The target was a glutaredoxin, a member of a family of small proteins known for thiol redox chemistry. The site on it consisted of two helical stretches and the loop at the C-terminal end of the chain.

Target sequence: MQTLLVKKMQAVIYSNGSQECERMAALLESLGGEFLEYKLNKHFTQRSFENEFGEGATYPQVSLGYKHVGNMHDTLHFLQEKGMLVGQ

The binder was a nanobody (VHH) of 119 residues, with this starting sequence: QVQLQESGGGLVQAGGSLRLSCAASGSLSGAILIGWYRQAPGKEREFVAAIIGAGFLLYRDSVKGRFTISRDNAKNTVYLQMNSLKPEDTAVYYCAALIYESGRLYWYWGQGTQVTVSS

Residues are numbered sequentially along each chain, without an antibody numbering scheme. All structures were computed, and the effect of each edit was inferred from those predictions rather than measured.

In the starting complex, the binder's I32 in CDR1 lay against target R23, M72 and L76. From CDR2, I52, F56 and L58 covered the target helix bearing H73, L76 and H77, while Y100 and L105 of CDR3 met the other helix at R23, A26 and L27. W107, also in CDR3, rested on target G87. The framework took part as well: F47 touched target Q80, and Y37 and R45 hydrogen-bonded to the backbone of target L85 and V86, respectively. Each design was made from the best one so far, called the template, and compared with it.

The first design, Y100W in CDR3, seemed in the prediction to bind less strongly than the template. The tyrosine had lain against target R23 and A26, whereas with tryptophan the binder could not be placed reliably. The larger ring may have fitted poorly against the helix, but there were no dependable new contacts to confirm this. Y100 stayed.

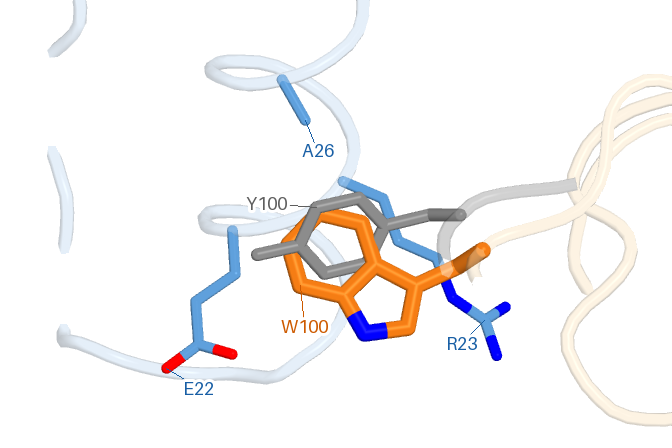
Y100W beside target E22, R23 and A26, with the old side chain in gray, the new one in orange and target residues in blue. The close-ups each come from a single predicted structure, whose polar contacts are dashed; some don't hold up in repeat predictions, and the text doesn't count them.

For W107G, further along CDR3, predicted binding deteriorated. The tryptophan had covered target G87, and the glycine variant had no well-defined bound arrangement. A glycine in a target leaves its backbone accessible to a flat ring, so the edit probably removed a useful packing surface, and it may also have loosened CDR3. It was dropped.

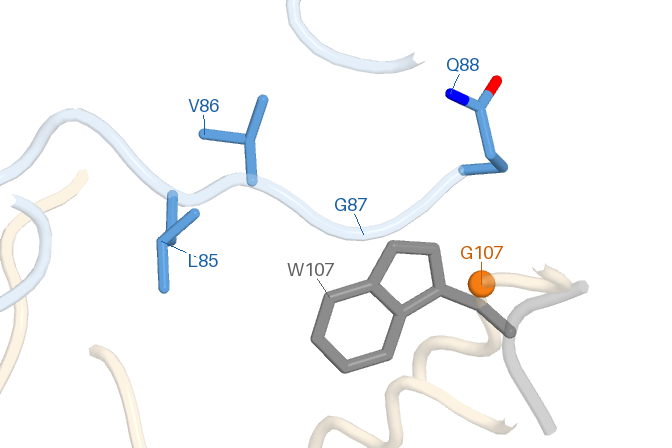
W107G with target L85, V86, G87 and Q88.

With F56Y installed in CDR2, the nanobody was expected to be a superior binder. Both rings packed against target H73, so the contacts did not explain the gain. Tyrosine keeps the aromatic face and adds a hydroxyl, which may have suited the polar surroundings of the histidine. F56Y entered the template.

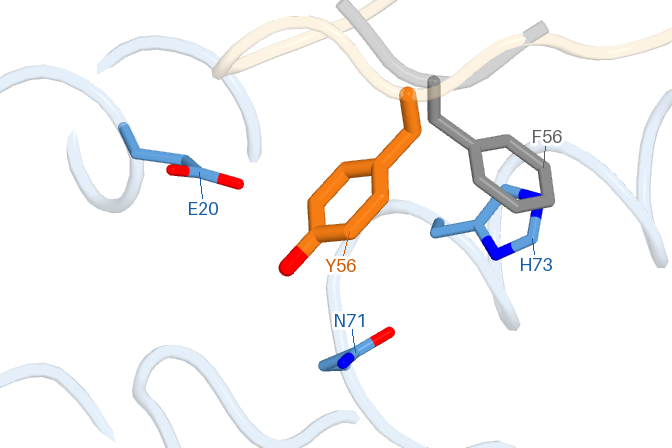
F56Y near target E20, N71 and H73.

L33F, in CDR1, was computed to be an affinity-reducing edit. Phenylalanine touched target L85 just as leucine had. Elsewhere, binder Y37 gained a hydrogen bond to target Q80, and binder Y100 reached target E22. These additions did not account for the decline, a reminder that more contacts need not mean a better interface. The template kept L33.

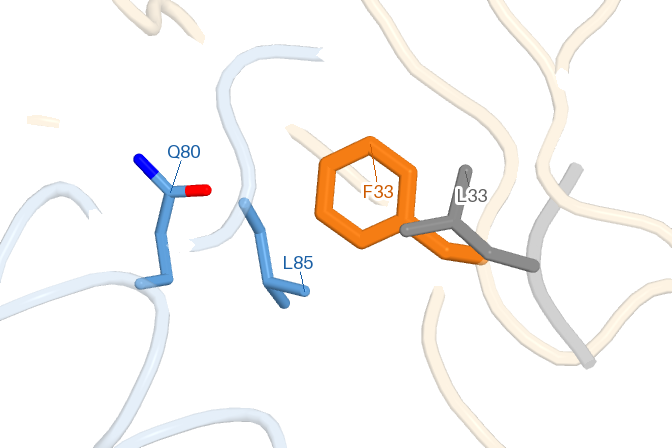
L33F alongside target Q80 and L85.

W107F came out behind the template in predicted binding. The binder's tryptophan at this stage spanned target V86 and G87, and with phenylalanine no trustworthy complex emerged. An aromatic ring alone was apparently insufficient, which suggested that the breadth of the indole, or its NH group, mattered. W107 was retained.

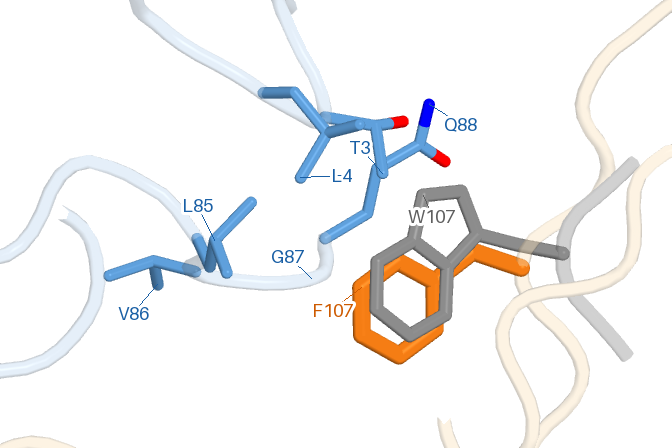
W107F with target T3, L4 and the loop from L85 to Q88.

By the model's reckoning, the CDR1 variant G30W was a weaker binder than the template. Glycine had only grazed target R23, while tryptophan lay against target Q19. Contact with a flexible polar side chain may have been poor compensation for losing the backbone freedom of glycine. The edit was not carried forward.

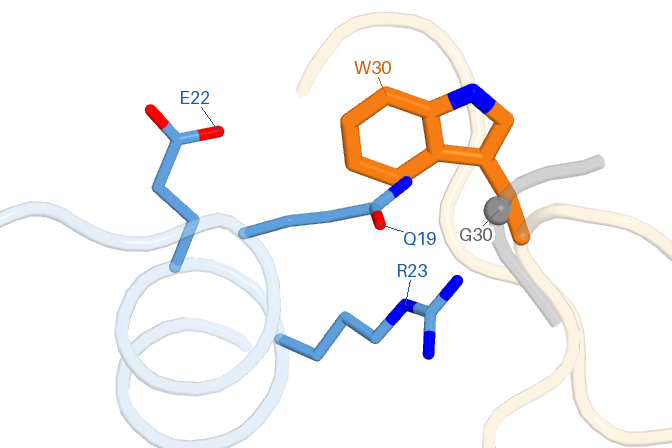
G30W near target Q19, E22 and R23.

The CDR3 variant L105P appeared, as modelled, to bind more strongly than the template. Leucine had touched target A26 and L27, whereas proline sat against A26, E29 and S30, and the binder shifted on the site. Binder F47 gained contact with target L85, and binder Y56 reached target L76 and hydrogen-bonded to H77. In exchange, binder I32, I52 and Y100 lost their respective contacts with target L76, H73 and R23. Proline restricts the backbone, and the benefit may have come from the new seating as much as from its own contacts. L105P joined F56Y in the template.

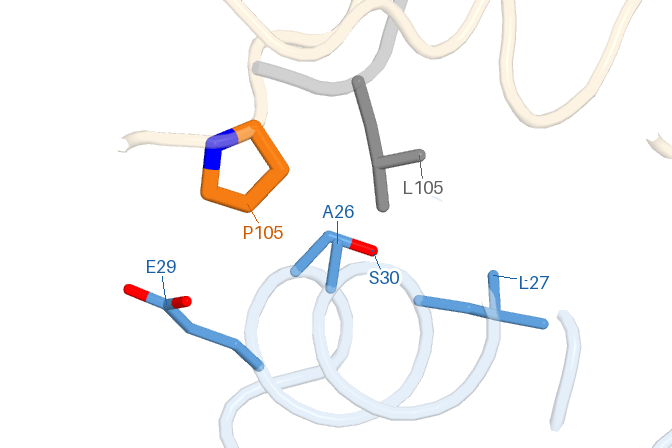
L105P against target A26, L27, E29 and S30.

For I32L in CDR1, computed binding worsened. Leucine kept the contact that isoleucine had made with target R23 and added one with A26, so the contacts offered no explanation. The two side chains are the same size, and the branch nearer the backbone in isoleucine perhaps supported the loop better. I32 remained.

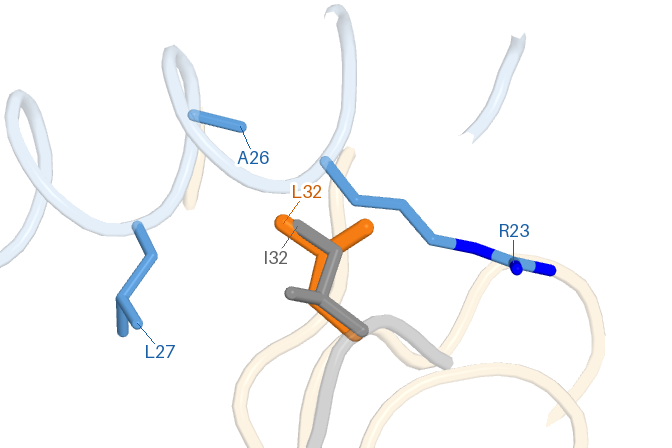
I32L beside target R23, A26 and L27.

With W107F installed, this time on the template containing P105, the nanobody was predicted to be a far inferior binder. Here the tryptophan had packed against target S30, G87 and Q88 and hydrogen-bonded to S30. The phenylalanine variant again could not be positioned with any certainty. Its smaller ring has no hydrogen-bond donor, which plausibly cost more now that the indole had a polar partner. The edit was rejected.

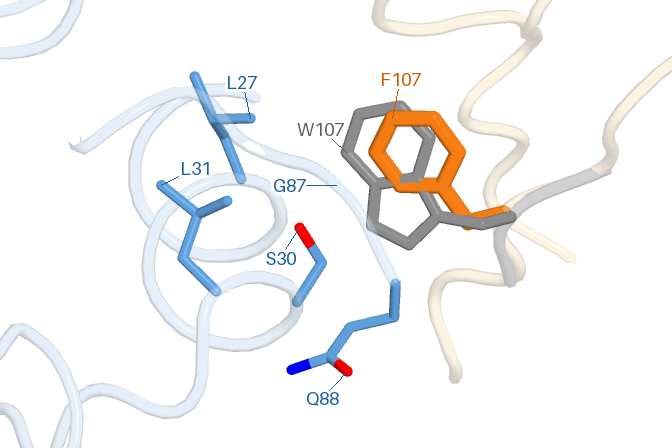
W107F laid onto the template's pose, with target L27, S30, L31, G87 and Q88.

G53T, in CDR2, was modelled as a strongly affinity-reducing edit. Glycine had made only glancing contact with target R23. Threonine pressed against target E20 and M72, and binder Y56 lost its hydrogen bond to target H77. A branched side chain may have crowded this spot or disturbed a turn that needed glycine, so G53 stayed.

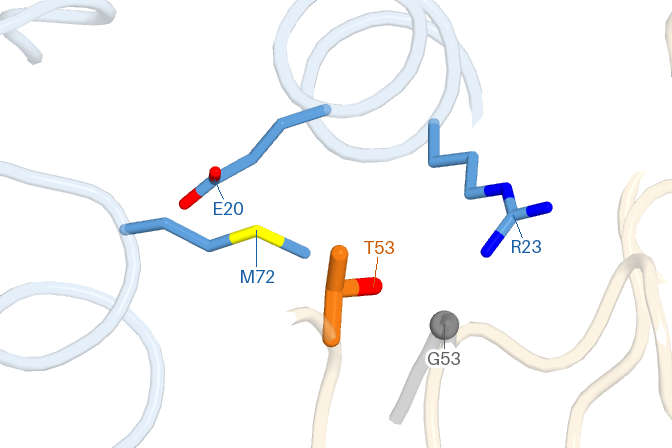
G53T among target E20, R23 and M72.

L58Q, also in CDR2, fell far behind the template in the prediction. Leucine had rested on target L76 and H77. Glutamine kept the H77 contact and hydrogen-bonded to the backbone of target H73, but left L76, and the binder moved. Binder Y100 and W107 picked up target R23 and L85, respectively, while binder F47 lost target L85 and binder Y56 lost both target L76 and its bond to H77. The new hydrogen bond seemingly could not replace nonpolar packing on L76. L58 was kept.

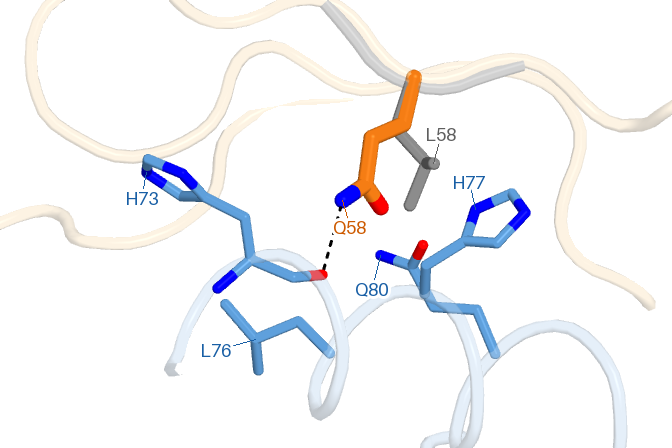
L58Q with the old binder laid onto the new pose, showing target H73, L76, H77 and Q80.

The model judged P105Y a far weaker binder than the template. Proline had fitted against target A26, E29 and S30, and the tyrosine variant found no convincing placement. Since both leucine and proline had been accommodated here, a long aromatic side chain was probably too bulky for this face of the helix. The template was unchanged.

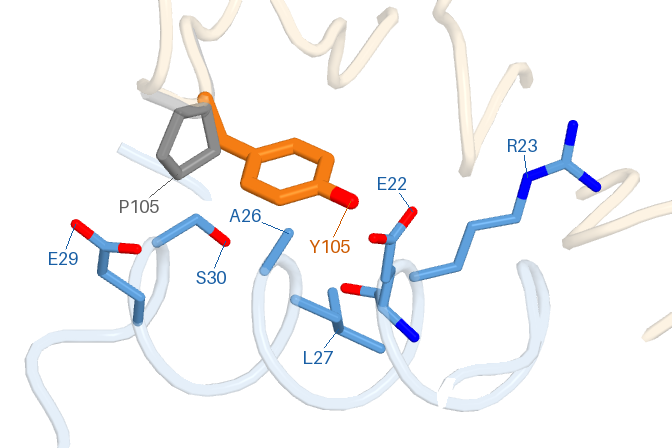
P105Y laid onto the template's pose, with target E22, R23, A26, L27, E29 and S30.

The CDR2 variant I52D seemed, by prediction, to bind about as strongly as the template. Aspartate preserved the contact of isoleucine with target L76 and added a hydrogen bond to H73. Binder L33 gained target L76 and L85, binder Y100 bonded to target E22, and binder D61 was no longer close to the like charge of target E81. However, binder Y56 lost its contact with target L76 and its bond to H77. The gains may have been offset by these losses and by the cost of partly burying a charge. I52D was not adopted.

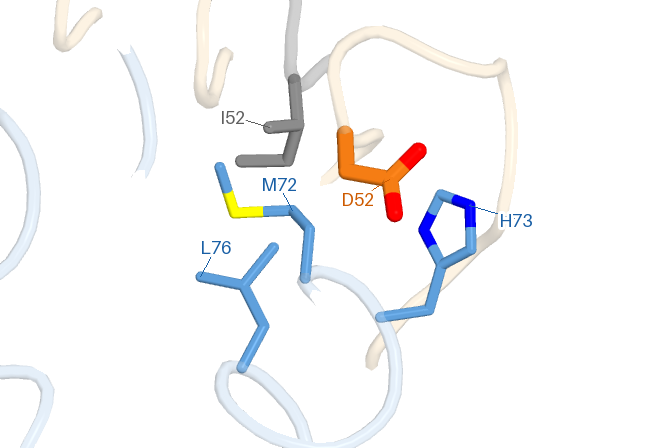
I52D beside target M72, H73 and L76.

For I52E, predicted binding improved. Where isoleucine had touched target L76, glutamate packed against both M72 and L76 and hydrogen-bonded to H73, although it came near the negative charge of target E20. Binder L33 gained target L76, binder L58 gained target Q80, and binder R45 bonded to the backbone of target G87. Binder Y56 lost the same contacts as in the aspartate design. The extra methylene of glutamate probably let it reach the histidine while covering more nonpolar surface. I52E was carried forward with F56Y and L105P.

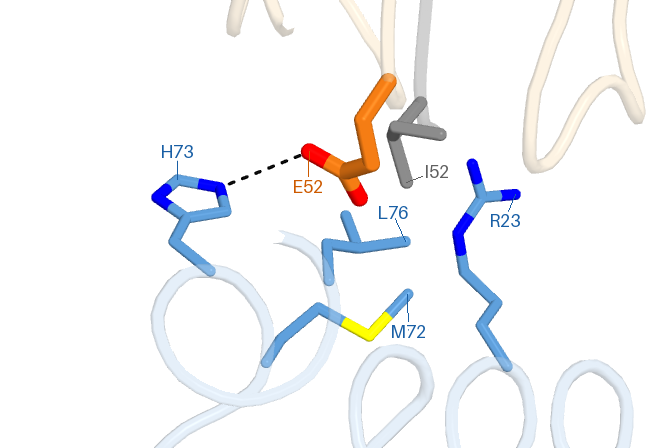
I52E with target R23, M72, H73 and L76.

With L33F/P105L installed, the nanobody was expected to be a better binder than the template. Binder L33 had packed against target L76, whereas F33 only brushed L76, Q80 and L85. The restored L105 kept target A26 and exchanged E29 and S30 for L27. Binder I32 regained target L76, and binder Y37 and R45 formed hydrogen bonds to target Q80 and the V86 backbone, respectively. Binder E52 was no longer near target E20, although binder F47 lost target L85 and binder L58 lost target Q80.

Neither edit could be credited alone. On earlier templates, F33 had fared worse than leucine and L105 worse than proline, so their value apparently depended on each other or on the surrounding sequence, which now included E52. Both entered the template.

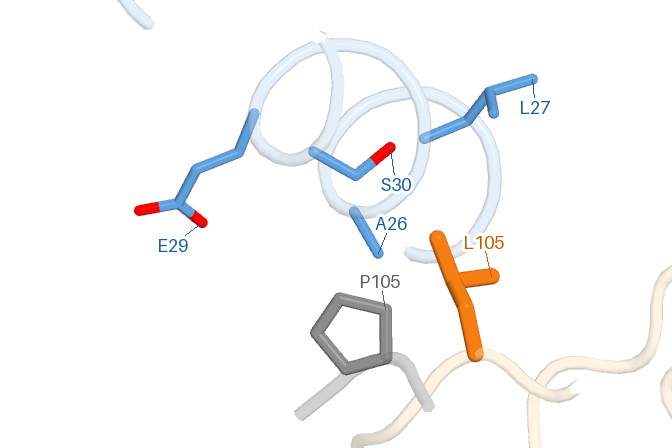
The P105L edit of this pair, with target A26, L27, E29 and S30.

L58W/Y100R was computed to reduce affinity sharply. Binder L58 had covered target H73, L76 and H77, and binder Y100 had covered target R23 and A26. With both replaced, the bound arrangement was unresolved. Tryptophan may have overfilled the space at one helix, and arginine may have been repelled by target R23 on the other, but their effects could not be separated. Neither was kept.

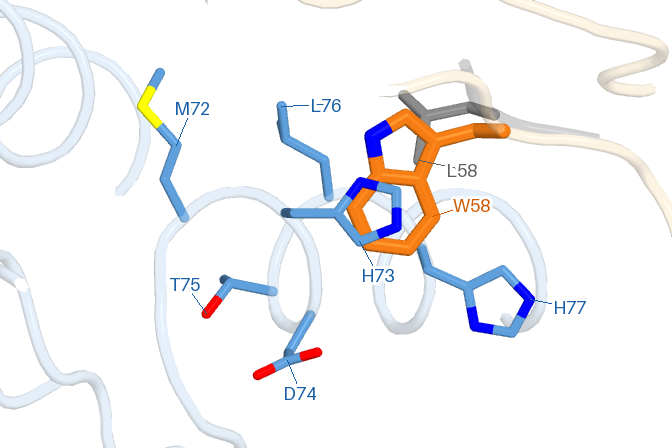
The L58W edit of this pair laid onto the template's pose, with target residues M72 to H77.

The best design overall was therefore the one produced by L33F/P105L. It differed from the start by L33F/I52E/F56Y, since position 105 had returned to leucine. It was predicted to bind far better than the start, and its interface was modelled with confidence.

Final sequence: QVQLQESGGGLVQAGGSLRLSCAASGSLSGAIFIGWYRQAPGKEREFVAAIEGAGYLLYRDSVKGRFTISRDNAKNTVYLQMNSLKPEDTAVYYCAALIYESGRLYWYWGQGTQVTVSS

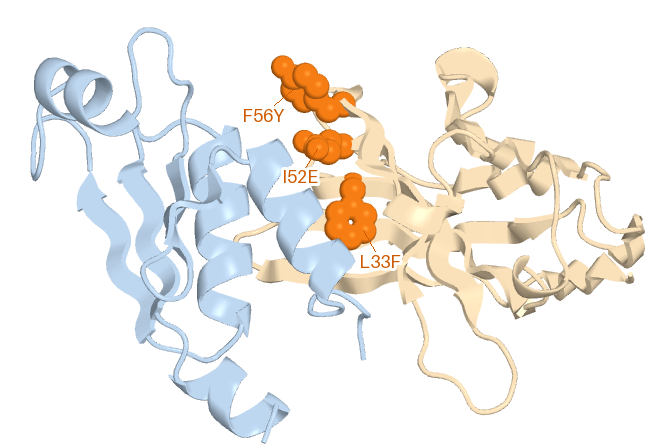
The whole final complex, with the target in pale blue, the binder in pale orange and the side chains changed by L33F/I52E/F56Y as orange spheres.

Taken together, the predictions favored a binder that covered both target helices and held the terminal loop. At the helix bearing target H73, L76 and H77, they preferred glutamate at binder position 52, long enough both to pack and to hydrogen-bond, with tyrosine at 56 and a nonpolar leucine at 58. At the helix bearing target R23, A26 and L27, they preferred isoleucine at binder position 32, tyrosine at 100 and an aliphatic residue at 105. Proline served there in one setting, and leucine together with binder F33 in another.

The target loop from L85 to G87 called for tryptophan at binder position 107. Framework residues Y37, R45 and W109 also held that loop, while binder F47, D61 and L98 met the helices, though none of these was varied. The predictions argued against shrinking binder W107, putting larger residues in place of G30 or G53, making position 58 polar, or introducing tryptophan at 100 or tyrosine at 105. Added contacts alone were a poor guide, and the edits at 33 and 105 had to be judged in the template that carried them.